# Editing a minibinder against a response regulatory domain

Our target was a response regulatory domain-containing protein from Acidobacteriota, possibly just one domain of it: MSANGENRVTIFLVEEDDETRRPLVRNLRGDGYHVIIALDEEDALERVGGGGVSADLVLVNLVGKSAEEALVTGRRIRVHAKCDGHTPVVIVADKYGEDVEGTEANVGGNDWVLYLGEEPNQLRNLLARLLHRNGGR

We began with this 63-residue minibinder: PRSPRELARKAVRIYRLVGEPGEEPDYEALLEEAMENFPEVREIVAEGGEERFRRLLEEELRR

Backbone model:
Amino acid sequence: MSANGENRVTIFLVEEDDETRRPLVRNLRGDGYHVIIALDEEDALERVGGGGVSADLVLVNLVGKSAEEALVTGRRIRVHAKCDGHTPVVIVADKYGEDVEGTEANVGGNDWVLYLGEEPNQLRNLLARLLHRNGGR
Amino acid sequence: PRSPRELARKAVRIYRLVGEPGEEPDYEALLEEAMENFPEVREIVAEGGEERFRRLLEEELRR
């Protein structure tokens, strides 16, 4: 048992694509997060339905789904998980125009849509901001 | 089967999600990661298409 390991911030990740999930999980764990992995909404709801899952942030990357569809998934996970209603939900948008590229939008409460741009640190910085973690790492 | 452009687009999306901090993209590392993750990219390189695929990576990264 390690006291440091018990206090890790937990991200609940929904990512069905193995080619993306592997490097994404490696990166998040390399940043010190505990990562719980679900492949899709059904898998995610099964994991949280047992009542033993707690998460500090819900991250949804569902290629081929609209941001609205992914938000529904993230919000359902938050409702069924052992976490409060202020737990952030972050959606990585799949398709978007140049006018929003490189931005983040709050879409109600603590729900966010991330529109990836050229800078590779965008997700890392958003997660750190929402989880109140300073990059002392 | 996925086209070279579709493969480059996906490699770039992954890079944007997890790439290392820095001002300039490391295209050699991006290509190496793409070859590791995508059998189709390894085939493109084996058939002499590495330079073409690198240009696609550059185009997609600037989108």

Let's look at the site. The binder's first helix lay across a largely nonpolar patch formed by the target's Thr20, Pro23, Leu24, Val92 and Leu116. On one flank were the target's acidic Asp17 and Glu19, with Arg26 nearby; on another was its loop from Gly117 to Asn121.

The structures and outcomes that follow were predicted by a structural model, so they are plausible but untested. Each trial edited the best design so far, which we'll call the baseline.

## Trial 1: L17H

L17H, in the first helix, was expected to reduce affinity. Leucine had rested against the target's Val92 and Leu116, whereas histidine met its Arg21 and Leu39 in a different binding pose. A polar ring probably suited the original greasy patch poorly.

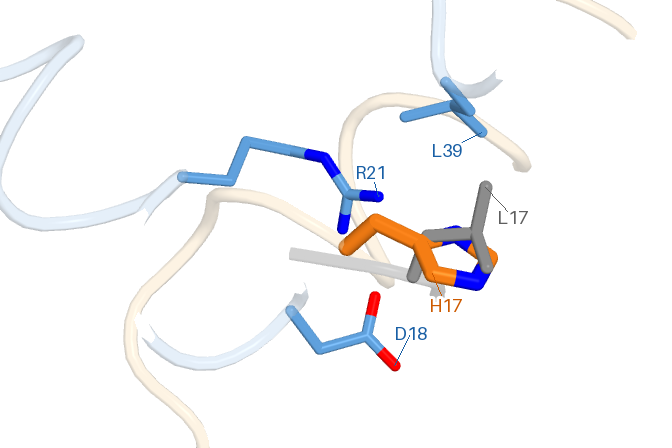
L17H, with the old binder laid onto the new pose, shows the old side chain in gray, the new in orange, and target Asp18, Arg21 and Leu39 in blue. Only one of the repeated predictions is pictured each time, with dashes for its possible hydrogen bonds; the description keeps to bonds found in a majority of the models.

## Trial 2: P21H and F38N

Two loop edits, P21H and F38N, left predicted affinity about the same. Histidine only grazed the target's Asn121, where proline had sat snugly, while asparagine kept the contact with target Glu19 and added a hydrogen bond. Elsewhere, a salt bridge to target Arg26 appeared and a hydrogen bond to target Asn27 vanished. Gains and losses may have cancelled, and the baseline stayed.

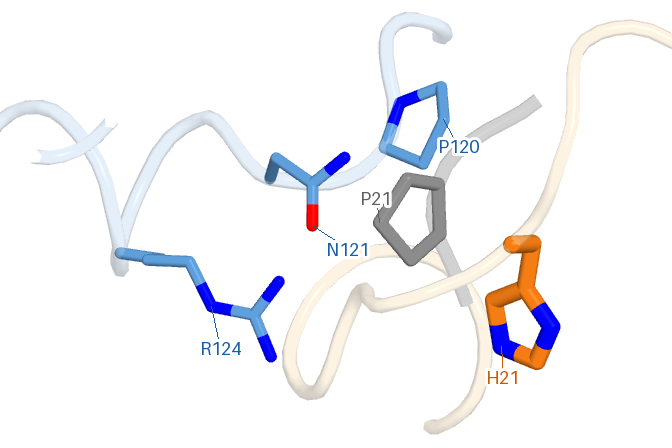
P21H is shown beside target Pro120, Asn121 and Arg124.

## Trial 3: R2K and L17I

R2K with L17I was expected to reduce affinity sharply. The binder's Arg2 had formed a salt bridge with target Glu19, and its Leu17 had covered the nonpolar patch. Both swaps were chemically conservative, yet the variant could not be placed reliably, so we have no new contacts to interpret.

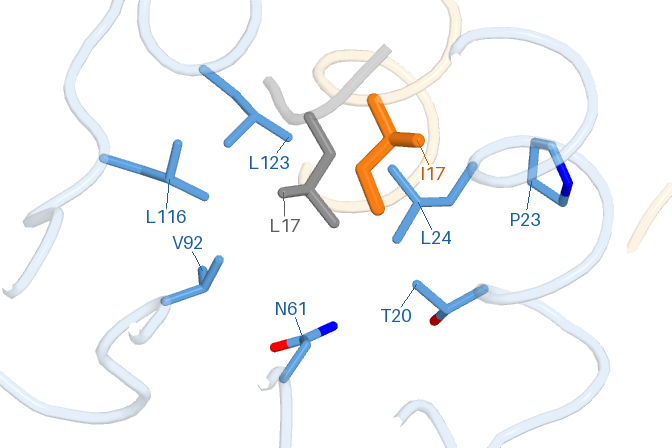
L17I is laid onto the earlier pose, among target residues including Leu24, Val92 and Leu116.

## Trial 4: R16A and E23D

Together, R16A and E23D were expected to enhance affinity, and both entered the baseline. In the first helix, Arg16 had made a salt bridge to target Glu101 and a hydrogen bond to the backbone of target Gly117. Alanine gave up both, only brushing the target's Leu116 and Gly117. Binder loop position 23 had no lasting contact before or after. The contacts do not explain this gain.

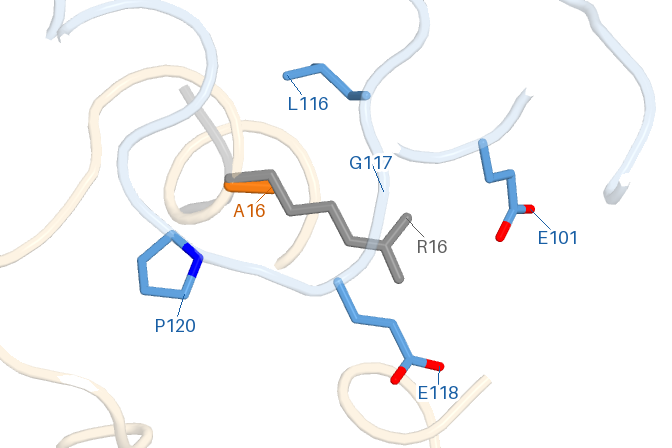
R16A appears with target Glu101, Leu116 and Gly117.

## Trial 5: A16M and P21T

Expected affinity hardly moved with A16M and P21T, and neither was kept. Methionine reached further than alanine, lying along the target's Glu118, Glu119 and Pro120. Threonine, like proline, merely skimmed target Arg124. So the added contact brought no net benefit in this pair.

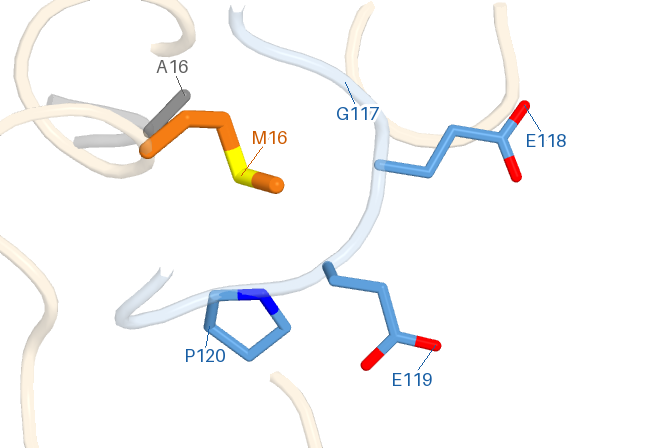
A16M is shown with target Gly117, Glu118, Glu119 and Pro120.

## Trial 6: L17I and N37H

Reduced affinity was predicted for L17I with N37H. Isoleucine retained the target's Leu24, Val92 and Leu116 but lost Leu123, perhaps because it branches closer to the backbone than leucine. In the second helix, histidine dropped the hydrogen bond from binder Asn37 to target Arg22. Either loss could have mattered.

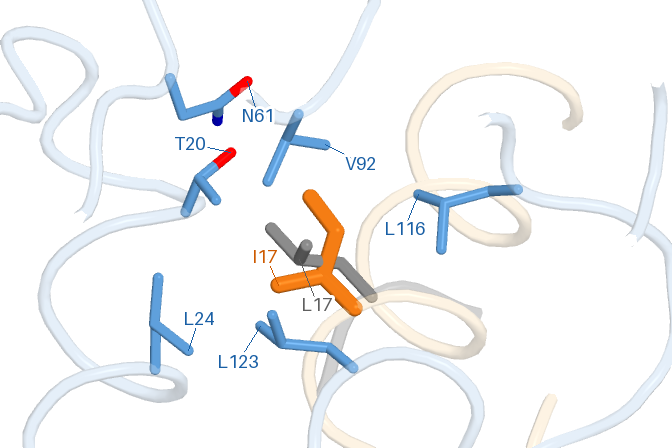
L17I sits among target Leu24, Val92, Leu116 and Leu123.

## Trial 7: L61Y

L61Y, in the fourth helix, was expected to reduce affinity. Leucine had scarcely reached target Glu118, and the larger tyrosine settled against it. That fuller contact offers no clear reason for the decline.

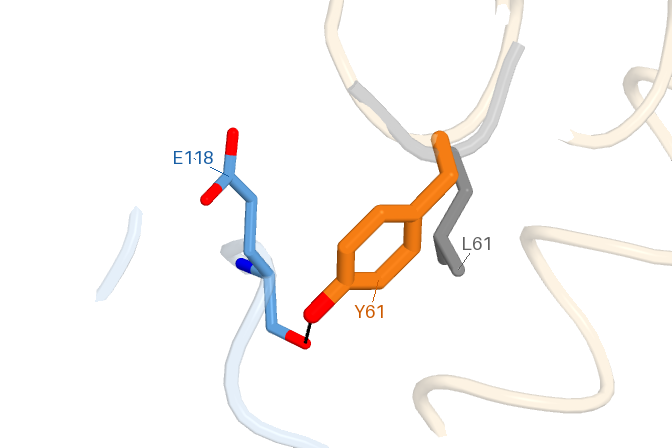
L61Y is shown next to target Glu118.

## Trial 8: G22P

With G22P, predicted affinity fell steeply. The binder's Gly22 had lightly touched the target's Pro120 and Asn121; afterwards, no dependable binding arrangement emerged. Glycine permits backbone angles that proline forbids, and this loop may have needed them.

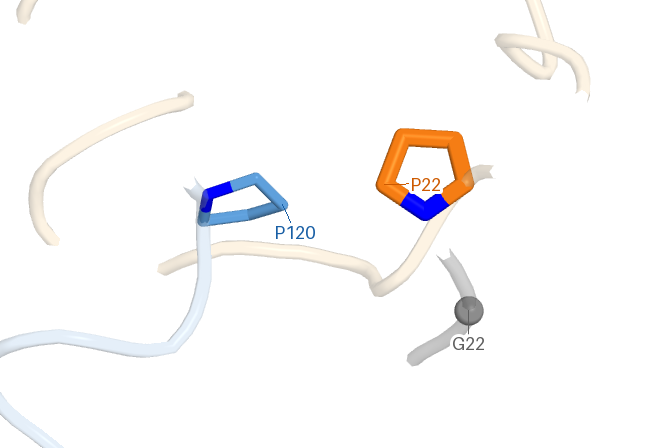
G22P appears beside target Pro120.

## Trial 9: G22V and R62D

G22V and R62D were expected to reduce affinity. Valine lost glycine's faint contact with the target loop, while binder position 62 stayed at the fringe of target Glu118, now with a matching negative charge. A stiffer loop would fit the proline result, though charge repulsion could also have contributed.

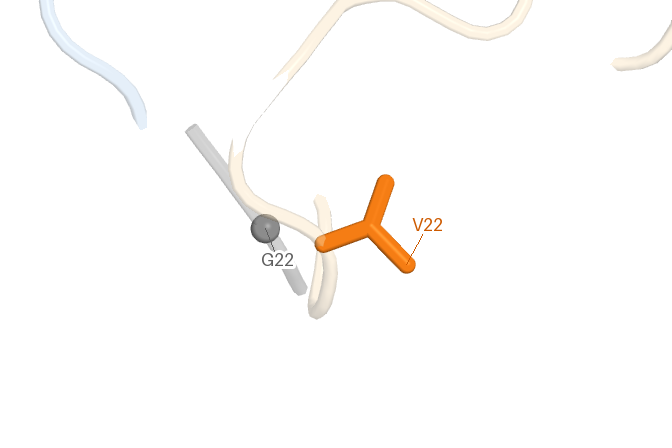
G22V is shown with no target residue close enough to draw.

## Trial 10: L17I and R63E

Pairing L17I with R63E brought a large predicted loss of affinity. The binder's Leu17 had nestled among the target's Leu24, Val92, Leu116 and Leu123, and its terminal Arg63 had just reached target Glu118. The variant had no trustworthy pose. Every design carrying Ile17 had now fared poorly, although always alongside another edit.

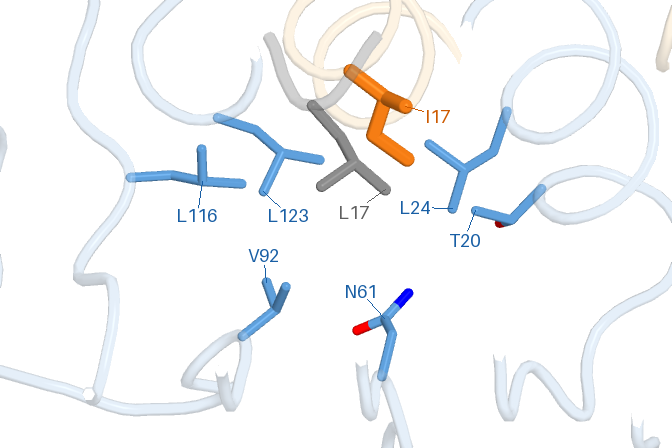
L17I is laid onto the earlier pose near target Leu24, Val92, Leu116 and Leu123.

## Trial 11: A16K and E20S

A16K with E20S was expected to enhance affinity, and this became the baseline. Unlike alanine, lysine lay firmly against the target's Leu116 and Gly117, hydrogen-bonding to the Gly117 backbone. In the binder loop, position 20 kept its backbone hydrogen bond to target Asn121 and added one to target Arg124.

The binder's Arg13, Val18 and Gly22 also gained hydrogen bonds, to the target's Asn61, Arg124 and Asn121 respectively. The whole segment may have seated better, but we cannot credit either edit alone.

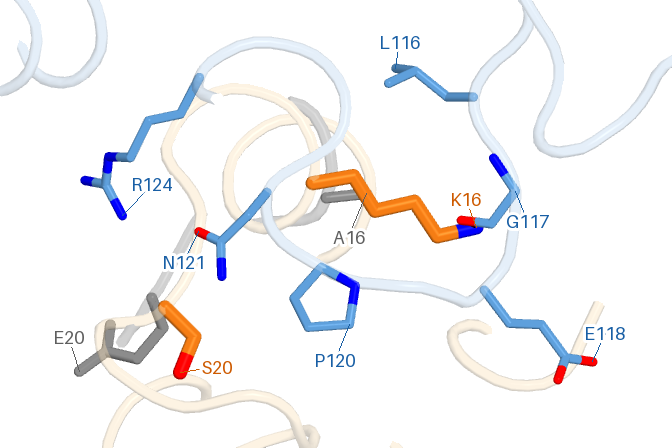
E20S and A16K are shown with target Leu116, Gly117, Asn121 and Arg124.

## Trial 12: R2Y and E24K

R2Y and E24K, both in loops, were expected to reduce affinity greatly. Tyrosine lost the salt bridge to target Glu19 and found no replacement. Binder position 24 stayed in marginal contact with target Pro120 despite its reversed charge, and binder Ser20 lost its bond to target Arg124. The missing salt bridge is a plausible contributor.

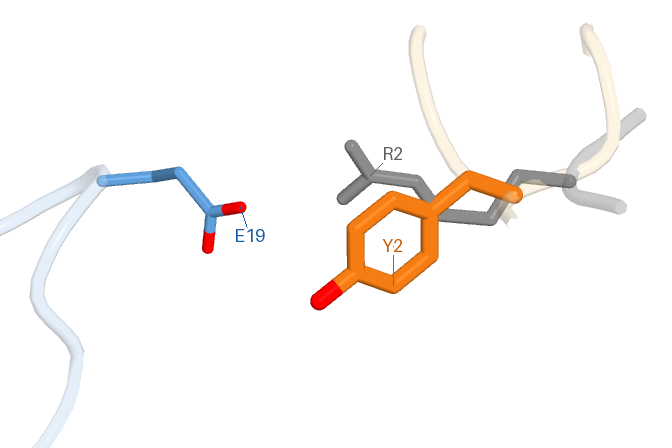
R2Y appears with target Glu19.

## Trial 13: A11S

A11S made no appreciable difference to expected affinity and was not carried forward. Neither alanine nor serine engaged the target consistently from this first-helix position, which probably explains the tolerance.

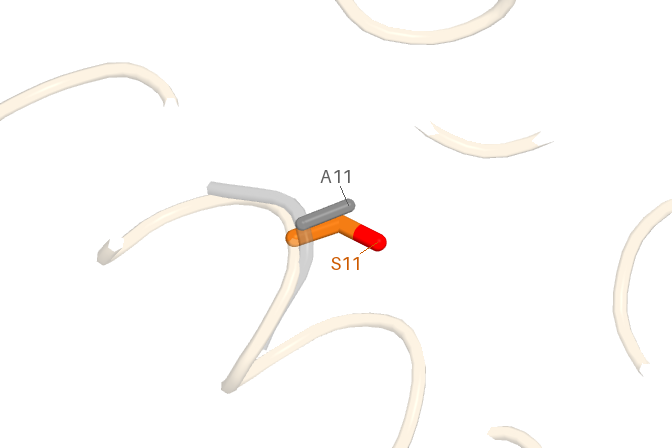
A11S is shown with no target residue within drawing distance.

## Trial 14: E36A and F38Y

For E36A with F38Y, the prediction was reduced affinity. Alanine removed the second helix's salt bridge to target Arg26, while tyrosine leaned on target Glu19 as phenylalanine had. Binder Ser20 also lost its bond to target Arg124. The broken charge pair is a natural suspect, but it was not tested alone.

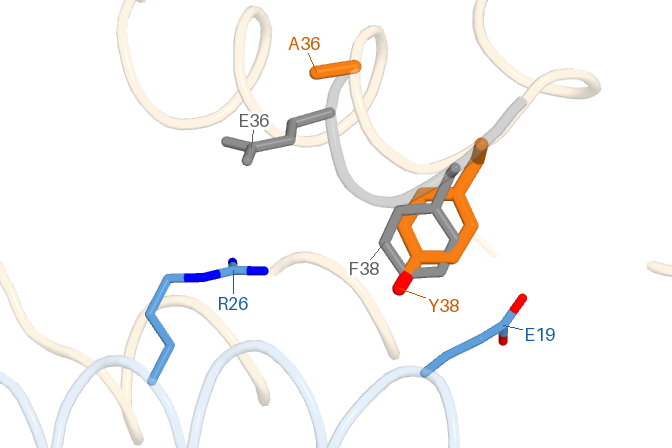
F38Y and E36A are shown with target Glu19 and Arg26.

## Trial 15: R13H

R13H left expected affinity essentially unchanged, so the baseline kept arginine. From the first helix, arginine had hydrogen-bonded to target Asn61 and the backbone of target Ala93; histidine made only glancing contacts. The binder's backbone bonds to target Arg124 disappeared too. Apparently, some well-formed hydrogen bonds added little overall.

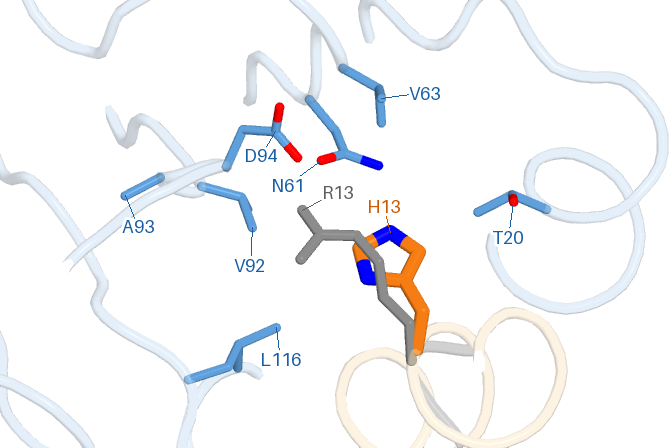
R13H appears among target residues including Thr20, Asn61, Val63 and Ala93.

## Trial 16: L61Y

On this baseline, L61Y was expected to enhance affinity, and it was kept. Where leucine had hardly met target Glu118, tyrosine rested against it and hydrogen-bonded to its backbone. That bond was absent in trial 7. Lys16 and Ser20 had since joined the binder and may have positioned it so that tyrosine could reach a partner.

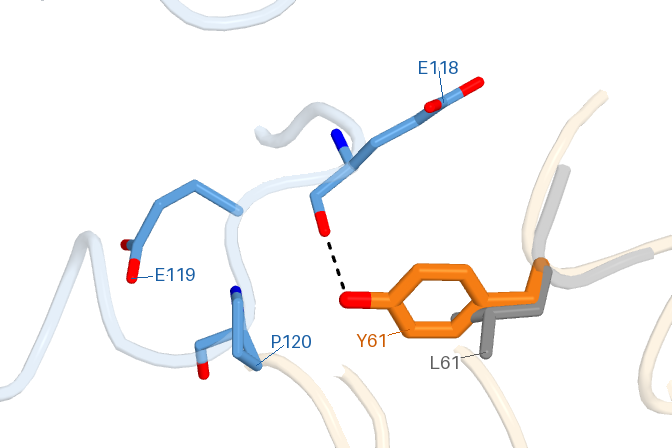
L61Y is shown beside target Glu118, Glu119 and Pro120.

## Trial 17: I14H and V18F

A large drop in affinity was predicted for I14H with V18F, both in the first helix. Histidine gained a hydrogen bond to target Thr20 but lost isoleucine's contact with target Pro23. Phenylalanine reached target Leu24 but forfeited valine's backbone bonds to the target's Asn27 and Arg124. These rings may have been too bulky for such a close fit.

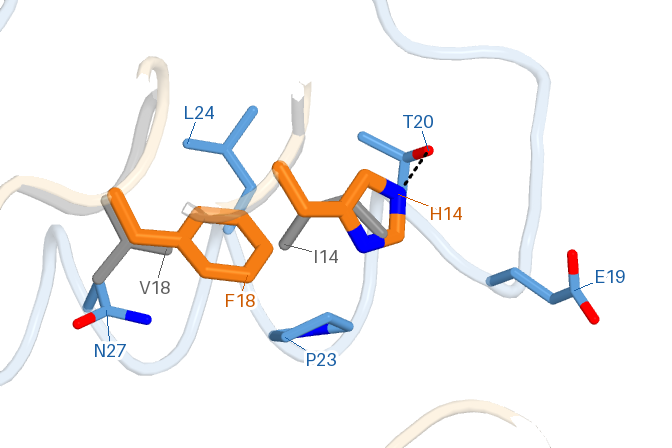
V18F and I14H appear with target Thr20, Pro23, Leu24 and Asn27.

## Trial 18: Y15W and P21K

Y15W and P21K were expected to reduce affinity. In the first helix, tryptophan lost tyrosine's slight contact with target Pro120. In the loop, lysine put a positive charge near target Arg124, and backbone bonds to the target's Arg124 and Asn121 were lost. Repulsion may have unsettled this region.

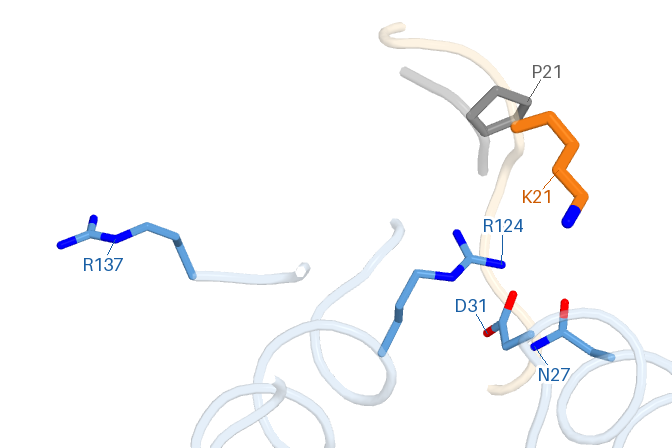
P21K is shown with target Asn27, Asp31, Arg124 and Arg137.

## Trial 19: K16M

K16M reduced predicted affinity. Methionine lay against the target's Leu116 and Gly117 but lacked lysine's hydrogen bond to the Gly117 backbone, and binder Val18 lost its backbone bonds to the target as well. Lysine's polar tip probably helped in this setting. Arginine had made that bond too and proved dispensable, so shape or context likely mattered.

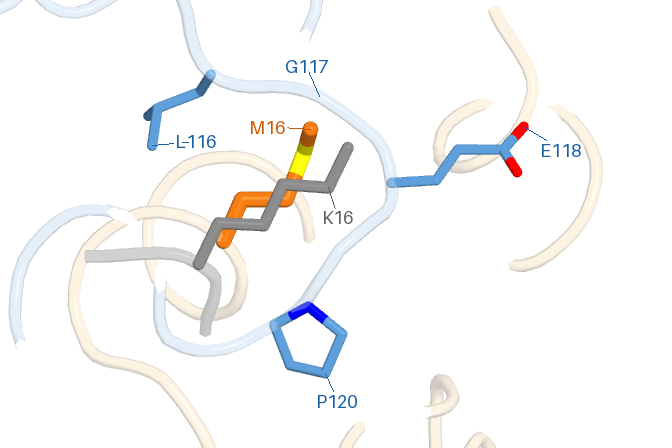
K16M appears with target Leu116, Gly117, Glu118 and Pro120.

## The design with R16K, E20S, E23D and L61Y

The best design came from trial 16: PRSPRELARKAVRIYKLVGSPGDEPDYEALLEEAMENFPEVREIVAEGGEERFRRLLEEEYRR

Its edits together were expected to enhance affinity greatly over the start, and its interface was modelled with confidence.

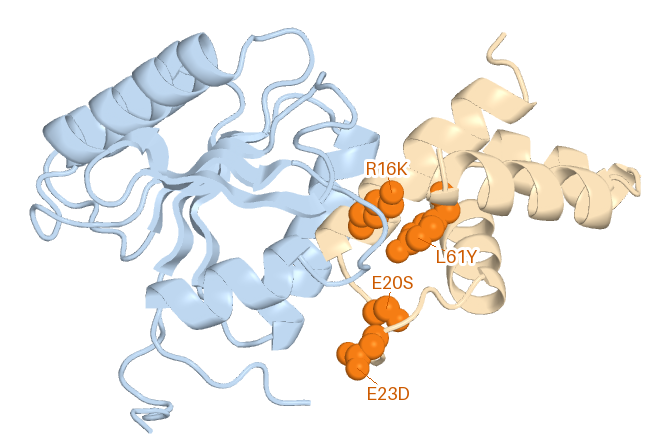
The final complex shows the target in pale blue and the binder in pale orange, with side chains that differ from the start as orange spheres.

So what does this target want? At the centre, the predictions favored aliphatic side chains on the binder's first helix: Leu17 against the target's Val92, Leu116 and Leu123, with Ile14 and Val18 around target Pro23. Designs with rings at these positions, or isoleucine at 17, fared worse.

Along the target's Gly117 to Arg124 stretch, they favored hydrogen bonds involving backbone atoms. In the binder, that meant Lys16 together with Ser20, a flexible Gly22 and, once those were present, Tyr61. Designs that replaced Gly22 or brought lysine near target Arg124 lost ground.

On the other flank, they favored keeping binder Arg2 opposite target Glu19 and binder Glu36 opposite target Arg26, though that evidence came from paired edits. Binder Lys10 bridged the target's Asp17 and Glu19 but was never varied, while binder positions 11 and 13 tolerated the swaps tried. Overall, the predictions favored preserving the nonpolar centre and the complementary charges while refining the fit along the target's loop.